# Fitting a helical minibinder to a phage head closure protein

A surface that mixes methionines and tyrosines with charged side chains and exposed backbone poses a chemical problem: a binder must cover the nonpolar groups while leaving the polar ones with hydrogen-bond partners. Here that surface belongs to a phage head closure protein from Bacillota, and the sequence may be just one domain of it.

Target sequence: MRAADTVYFVVKGEDTYNDDTGCYESKEAVKTAASALVTDTGMERMNLLYGGINQKAKTIRLNSQYAEKFDYIEIDGQEYQVDMVRKYRHKMTIEVSGL

Starting binder, 81 residues: DEEYEYESEEVKQAFILLKILARRLLKDPGDSRARSTIFRIIGYLLREIGERRFNRLADFYYVDDEDVVRLVRRFAAEYAQ

Here is the predicted structure of the unmutated complex.
Amino acid sequence: MRAADTVYFVVKGEDTYNDDTGCYESKEAVKTAASALVTDTGMERMNLLYGGINQKAKTIRLNSQYAEKFDYIEIDGQEYQVDMVRKYRHKMTIEVSGL
Amino acid sequence: DEEYEYESEEVKQAFILLKILARRLLKDPGDSRARSTIFRIIGYLLREIGERRFNRLADFYYVDDEDVVRLVRRFAAEYAQ
Repeated sequence: MRAADTVYFVVKGEDTYNDDTGCYESKEAVKTAASALVTDTGMERMNLLYGGINQKAKTIRLNSQYAEKFDYIEIDGQEYQVDMVRKYRHKMTIEVSGL
Repeated sequence: DEEYEYESEEVKQAFILLKILARRLLKDPGDSRARSTIFRIIGYLLREIGERRFNRLADFYYVDDEDVVRLVRRFAAEYAQ
């Protein structure tokens, strides 16, 4: 598999109370880069037949398993939620859709 | 062991949509449109790949969502009756 794309696994920062400002503040998100192949899932026919999701869906293929916890994925500055994960011994496929 | 990606794109896409709808139905059990659509997708999958392959792929694709696996297997059993 040729992994020419870059995806980011994002862990959201926790909200913490700031005694100085009297407000809750978010810590910065932590992003971990991974090389992947990103393609359109091509859900147009399924959405037409069954009235499913209208969001652009993408398939992310990794050459290894990503084992760390994360909240969402970022591709080219766009945020995606995980719909389905398929784990293989030496690779991983993640199906995502736009937030 | 490891499941190979030899299924057609339409079958893969159907399992993705099925999971999305199953999760909607789990959150809203009265959603009759989601329920009826789940039956239509399961019917398509059973005709396309058969019951044995359907059950194996559902176990593989939904391994991290036990509630979805249980729901989908129950609906497949109801469809076969």

All structures and outcomes here come from computational prediction, and none has been measured.

At the start, the binder's first helix runs across target Met43, Met46 and Met84, and its second meets target Tyr50. Its third helix and the following loop reach target Met84, Arg86 and Tyr88. Each candidate is compared with the parent sequence, the best design so far, and its mutations are carried forward only if it scores above that parent.

## 1. L17V/I41S

L17V/I41S scores far below the parent sequence. Binder Leu17, in the first helix, lies against target Met46, Tyr50 and Gly52, and binder Ile41, in the second, meets the same tyrosine. The candidate cannot be placed reliably on the target. Shorter side chains probably uncover the tyrosine ring, though either mutation could be responsible.

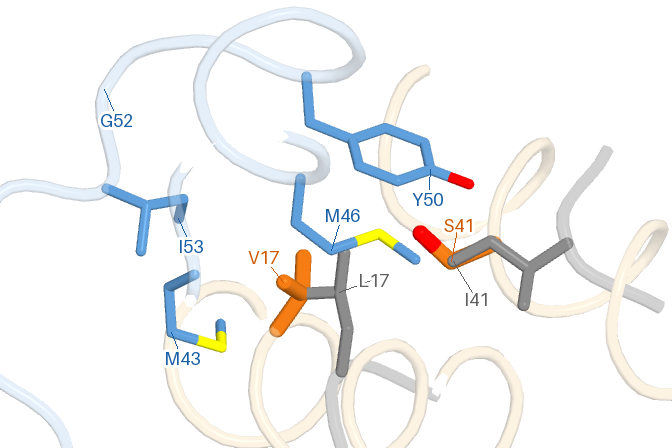
L17V/I41S, with old side chains in gray, new ones in orange, and target residues including Met46 and Tyr50 in blue. Only one of the repeated predictions is pictured each time, with dashes for its possible hydrogen bonds; a bond that most other predictions lack is treated as absent in the text.

## 2. I16Q/R40K

I16Q/R40K is predicted to be harmless, without being helpful. In the first helix, binder Gln16 keeps isoleucine's contacts with target Met84 and Glu95, and its amide hydrogen-bonds to Asp83 and the Val96 backbone. Binder Lys40 stays against target Tyr50 but lacks arginine's bond to the Leu49 backbone. The gains and losses may cancel.

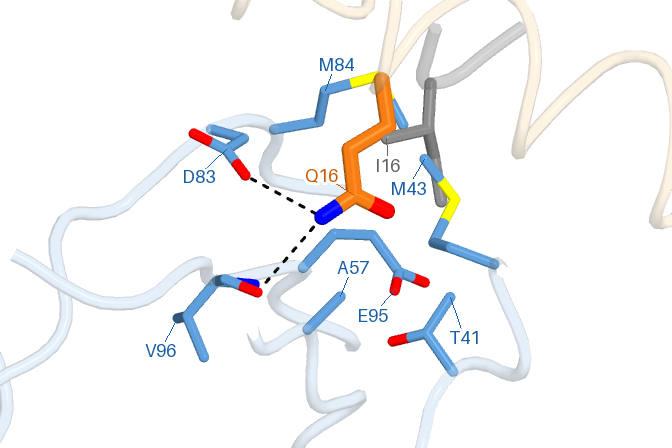
I16Q beside target Asp83, Met84, Glu95 and Val96.

## 3. E2D/I20T

With E2D/I20T, predicted affinity is essentially unchanged. Binder Glu2 only grazes target Lys91, and Asp2 has no lasting partner. Binder Thr20 gives up isoleucine's packing against target Ile53 and Asp83 for a faint contact with Asn54, suggesting that this packing is dispensable here.

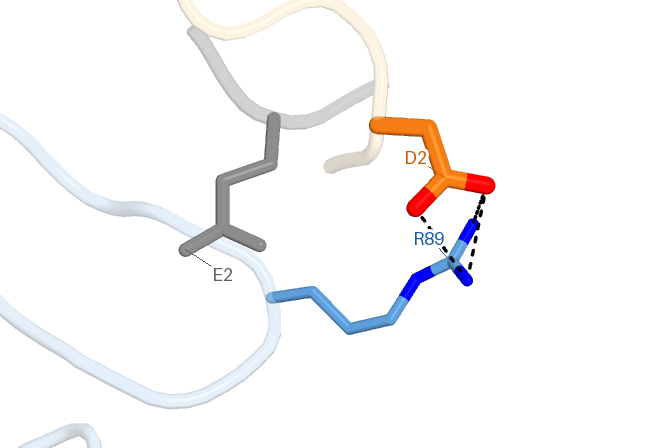
E2D and target Arg89, with the old binder superimposed on the new pose.

## 4. I20R

I20R is predicted to be harmful. Arginine replaces the binder isoleucine lying against target Ile53 and Asp83, and no dependable binding arrangement emerges. Since threonine is tolerated, the trouble may be arginine's length or charge more than the loss of isoleucine.

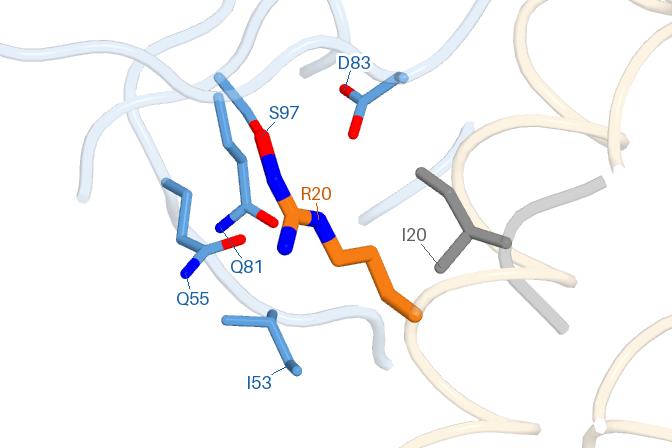
I20R among target Ile53, Gln81, Asp83 and Ser97.

## 5. Y44R

Y44R scores level with the parent sequence. Binder Tyr44, in the second helix, only brushes target Tyr50, whereas Arg44 approaches the similarly charged target Arg45. Any repulsion may be softened by water or offset by a new salt bridge between binder Lys12 and target Glu95.

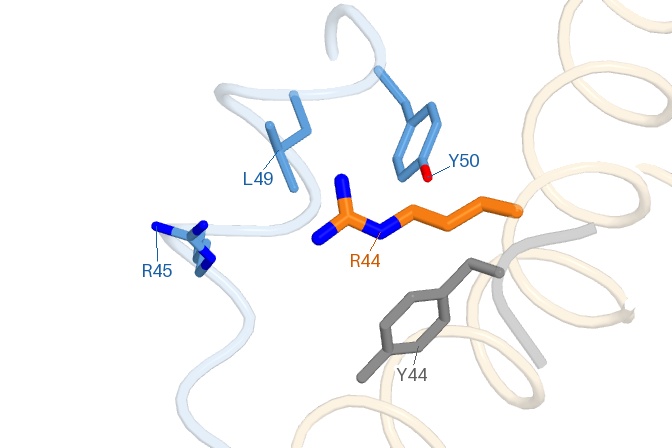
Y44R near target Arg45, Leu49 and Tyr50.

## 6. E10Y/Q13W

E10Y/Q13W sharply decreases predicted affinity. In the first helix, binder Glu10 forms a salt bridge with target Arg45, while binder Gln13 hydrogen-bonds to the backbone of target Thr41 and Gly42. The candidate has no trustworthy docked structure. Bulky rings probably cannot reproduce these polar contacts, but the two effects are not separated.

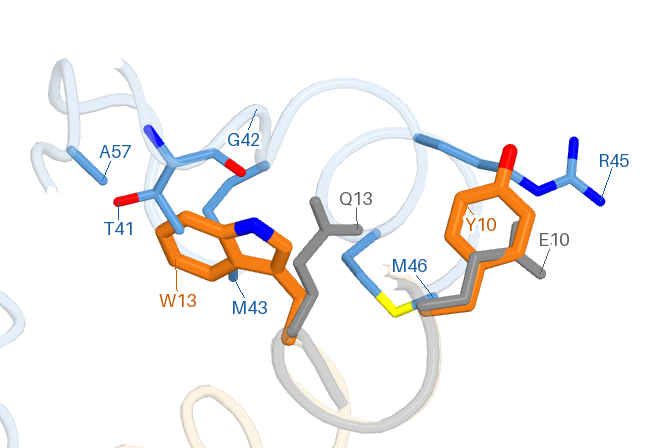
E10Y/Q13W overlaid on the earlier design's pose, beside target Thr41, Gly42 and Arg45.

## 7. K19N/Y62R

K19N/Y62R scores above the parent sequence and replaces it. Binder Lys19 and Tyr62 both rest on target Met84 beforehand. Now Asn19, in the first helix, hydrogen-bonds to the backbone of target Asp83, and the binder loop at Arg62 pairs backbone to backbone with target Val85.

Binder Arg23 also gains a salt bridge to target Asp83 and a bond to the Val82 backbone. These links to the target strand plausibly outweigh the packing that binder Glu10 and Leu17 lose on target Met46, although neither mutation can be credited alone.

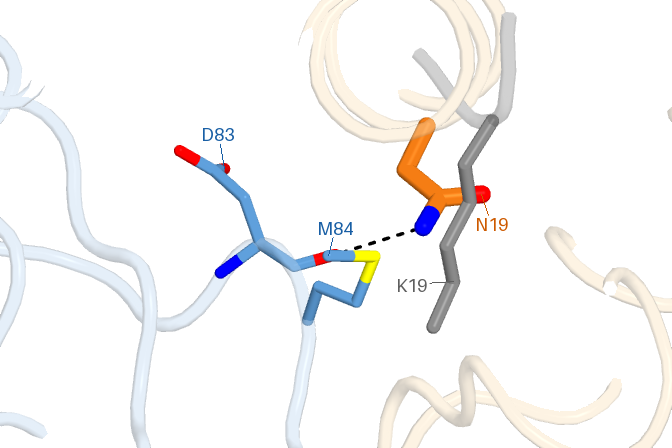
K19N next to target Asp83 and Met84.

## 8. L17D/R23H

L17D/R23H is predicted to be very harmful, and the binder's placement becomes uncertain. Aspartate puts a charge where binder Leu17 covers target Tyr50 and Ile53, and burying a charge is costly. Histidine, shorter and mostly neutral, is unlikely to keep binder Arg23's links to target Val82 and Asp83. Either could explain the drop.

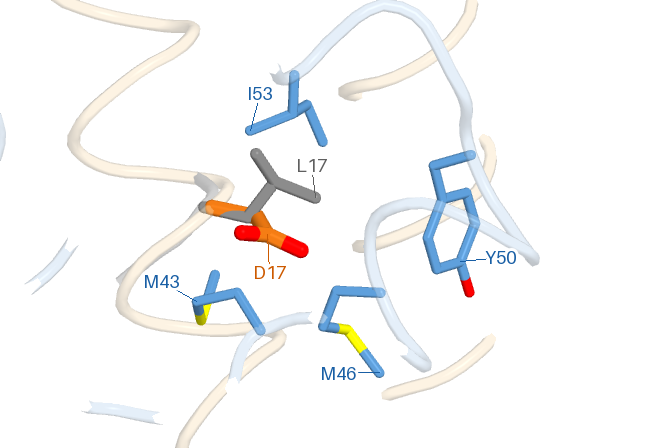
L17D with target Met46, Tyr50 and Ile53, the candidate overlaid on the earlier design's pose.

## 9. K12L/F15L

K12L/F15L leaves predicted affinity about where it was. Binder Lys12, in the first helix, sits near the positive target residues Arg61 and Arg86. Leucine removes that charge and leans on Arg86, while binder position 15 skims target Met84 before and after. Binder Phe60 loses contact with target Tyr88, perhaps cancelling any benefit.

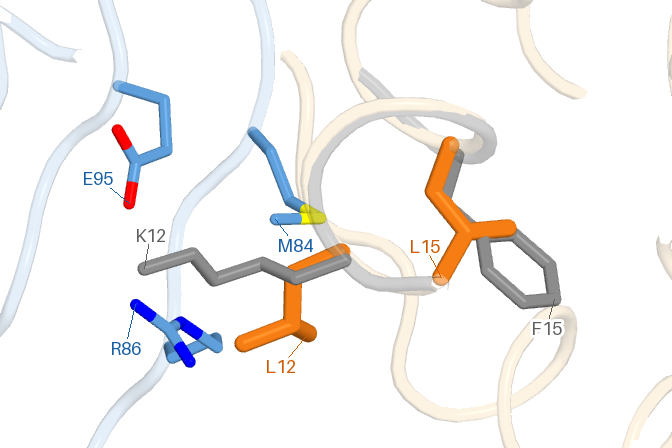
K12L/F15L facing target Met84, Arg86 and Glu95.

## 10. K12V

K12V increases predicted affinity and is carried forward. Valine also removes the positive charge, making only light contact with target Met84, Arg86 and Glu95. Elsewhere, binder Glu10 regains target Met46, binder Arg23 hydrogen-bonds to target Gln81, and binder Phe60 reaches target Lys87. Given candidate 9, charge relief may be only part of the reason, with the smaller side chain perhaps letting its neighbours settle.

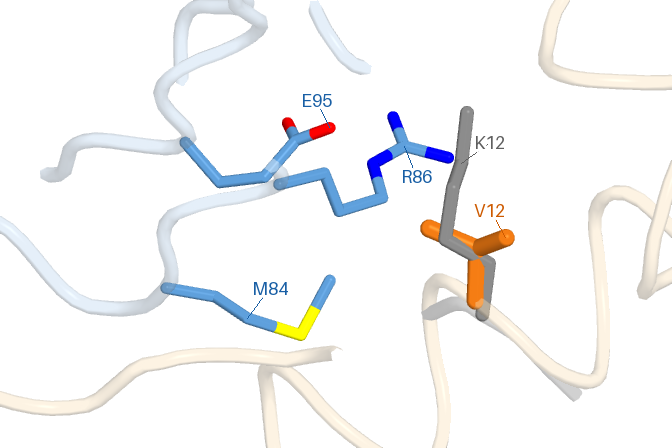
K12V facing target Met84, Arg86 and Glu95.

## 11. E2A/Y61H

E2A/Y61H scores below the parent sequence. Alanine removes the salt bridge that binder Glu2 makes to target Lys91 in this parent. In the binder loop, His61 trades tyrosine's packing on target Met84 and Arg86 for bonds to the Val82 and Asp83 backbone, and binder Arg62 loses its pairing with target Val85. The new hydrogen bonds apparently fail to repay the combined losses.

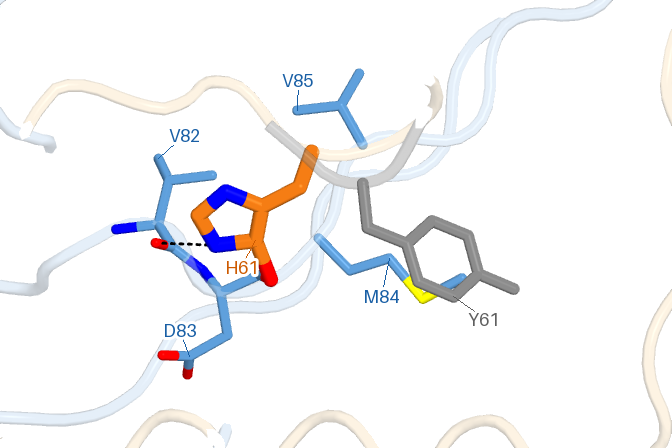
Y61H along target Val82 to Val85, with the old binder superimposed on the new pose.

## 12. T37I/F60Y

Predicted affinity decreases with T37I/F60Y. Binder position 37, in the second helix, rests on target Tyr50 with either side chain. In the third helix, binder Phe60 lies against target Arg86, Lys87 and Tyr88, but Tyr60 merely grazes Val85. The added hydroxyl is the likelier cause, though it is not tested alone.

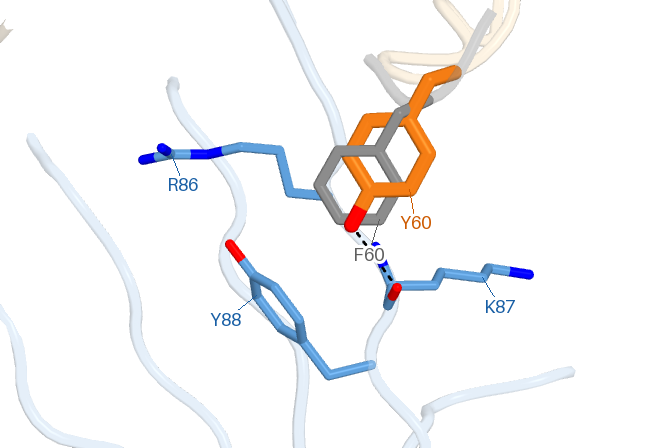
F60Y beside target Arg86, Lys87 and Tyr88.

## 13. D64Q

D64Q scores far below the parent sequence. Binder Asp64, in a loop, has no stable target partner, and Gln64 scarcely reaches target Phe70 and Asp71, so local contacts do not explain the drop. Packing lost elsewhere, including binder Ile16 on target Met84, hints at a wider shift.

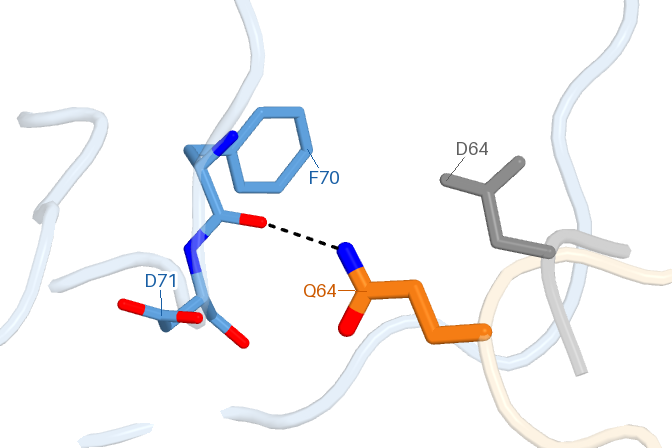
D64Q with target Phe70 and Asp71.

## 14. Y44R

Y44R, tried on the current parent sequence, is again predicted to be harmless but no help. As before, the binder exchanges a glancing contact with target Tyr50 for proximity to Arg45. The repeated result suggests that this position contributes little.

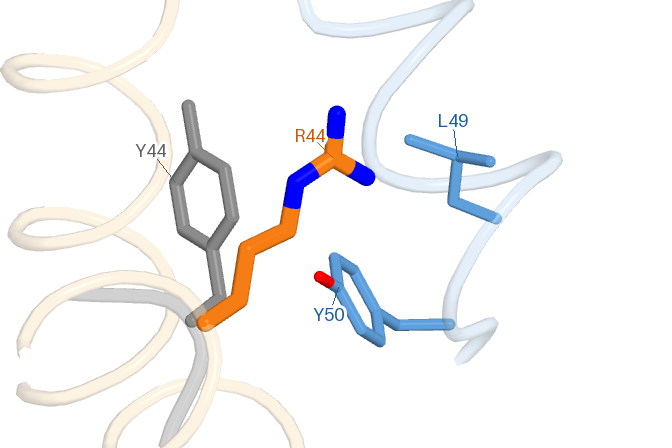
Y44R near target Leu49 and Tyr50.

## 15. T37I/V63P

T37I/V63P is predicted to be helpful, and both mutations join the parent sequence. Binder Ile37 offers target Tyr50 a more nonpolar surface than threonine does. Binder Pro63, like valine, lightly touches target Asp83 and now also Met84, while binder Asp64 gains packing on target Val82. Proline may steady the loop by restricting its backbone. T37I also appears in the lower-scoring candidate 12, so its own contribution is unresolved.

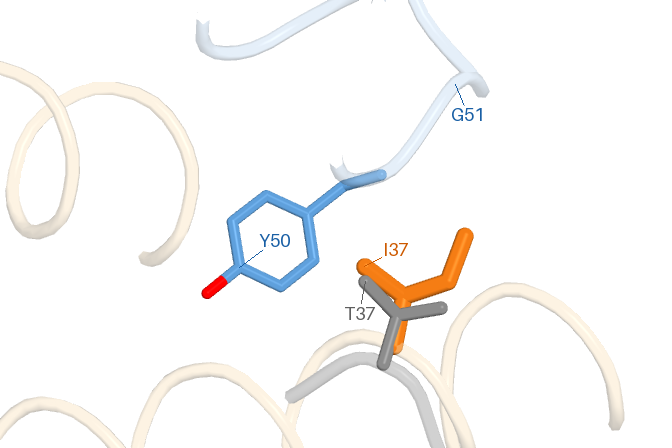
T37I beside target Tyr50 and Gly51.

## 16. A14E/R24E

With A14E/R24E, both in the first helix, predicted affinity decreases steeply. Binder Ala14 hardly reaches target Met46, whereas Glu14 presses against Met46 and Tyr50 and hydrogen-bonds to the tyrosine. Binder Glu24 loses arginine's bond to the backbone of target Gly52. Both that loss and a carboxylate crowded into a nonpolar patch could be costly.

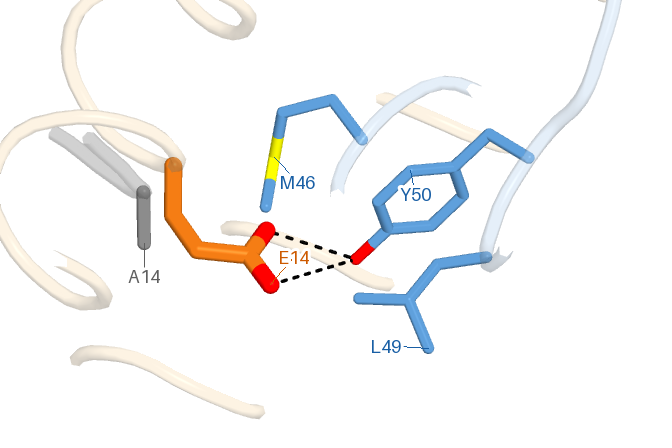
A14E among target Met46, Leu49 and Tyr50.

## 17. I20R

I20R scores below this parent sequence too. This time the arginine can be placed: binder Arg20 keeps isoleucine's packing on target Asp83 and adds a salt bridge to it. The contacts alone do not explain the decline. Binder Arg23 already pairs with that aspartate, so another arginine may gain too little to pay for shedding its water.

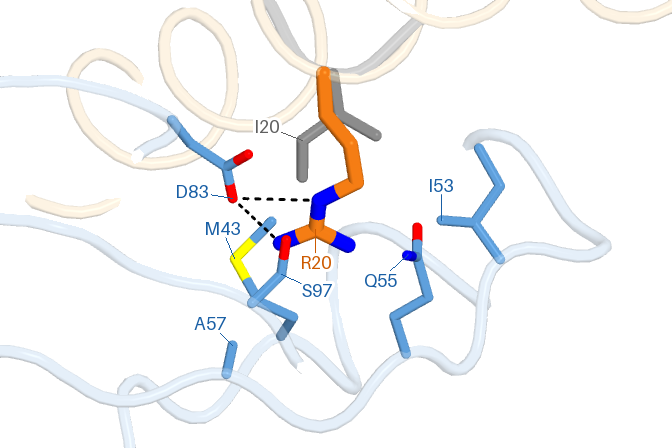
I20R surrounded by target Ile53, Gln55, Asp83 and Ser97.

## 18. I20R/F60Y

The combination I20R/F60Y is predicted to be harmful. Binder Arg20 again pairs with target Asp83, while binder Tyr60 replaces phenylalanine's packing on target Arg86 and Tyr88 with faint contacts. Binder Gln13 also loses its bond to target Thr41. Because I20R lowers the score by itself, any cost of F60Y remains uncertain.

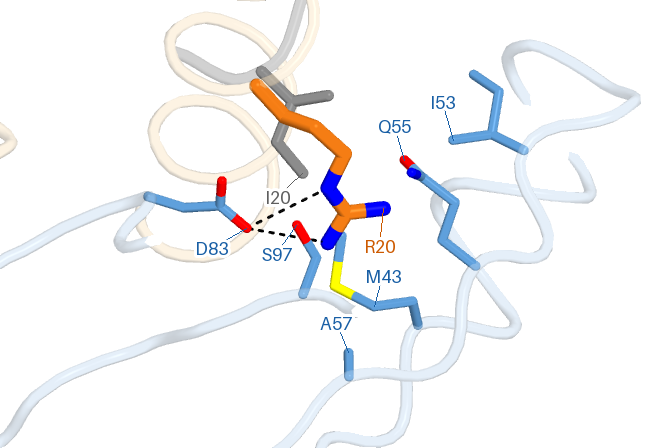
I20R in this candidate, with target Met43, Ile53, Asp83 and Ser97.

## 19. D1S/R62F

D1S/R62F decreases predicted affinity. Binder Ser1 loses only a marginal contact with target Tyr88. Binder Phe62 settles on target Met84, and the backbone pairing with target Val85 moves to binder Tyr61. Binder Arg23 and Asp64 let go of target Gln81 and Val82, respectively, so a shifted loop is a plausible cause.

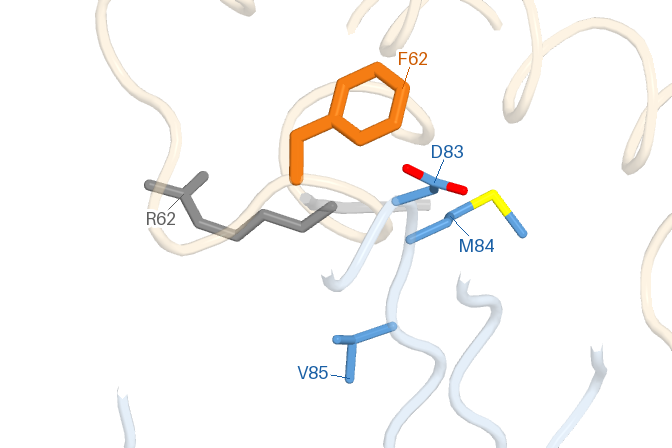
R62F alongside target Asp83, Met84 and Val85.

## The resulting design and what the predictions favor

The best design is candidate 15, which carries K12V/K19N/T37I/Y62R/V63P. It scores far above the starting binder, and its interface is predicted with confidence.

Final sequence: DEEYEYESEEVVQAFILLNILARRLLKDPGDSRARSIIFRIIGYLLREIGERRFNRLADFYRPDDEDVVRLVRRFAAEYAQ

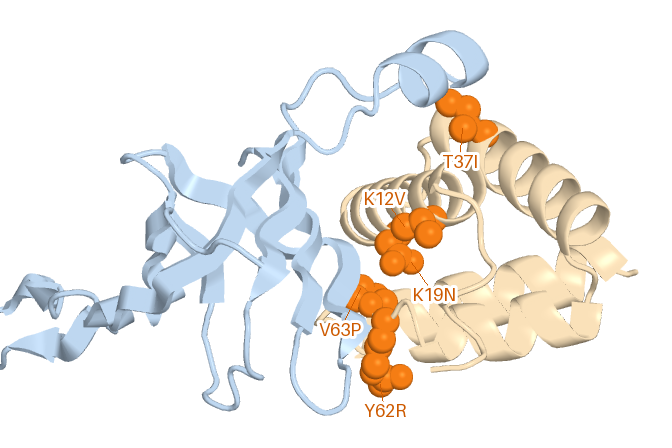
The whole final complex, with the target in pale blue, the binder in pale orange and side chains that differ from the start as orange spheres.

Around target Tyr50, the predictions favor nonpolar cover from binder Leu17, Ile37 and Ile41. Beside that patch they favor matched polar groups: binder Glu10 for target Arg45, and binder Gln13 and Arg24 for the backbone of the target's loops.

Along the target strand from Gln81 to Val85, the preferred design hydrogen-bonds through binder Asn19, Arg23 and the backbone of Arg62, with proline next in the loop. Binder Phe60 and Tyr61 supply aromatic packing on target Met84, Arg86 and Tyr88, and a small, uncharged valine suits binder position 12. Many of these preferences rest on paired mutations and are less certain individually.

The predictions argue against acids facing the tyrosine patch, shrinking the side chains that cover it, and bulky rings at binder positions 10 and 13 together. They also disfavor arginine at binder position 20, even when it makes a salt bridge, and glutamine in place of binder Asp64, even when that aspartate has no steady contact with the target.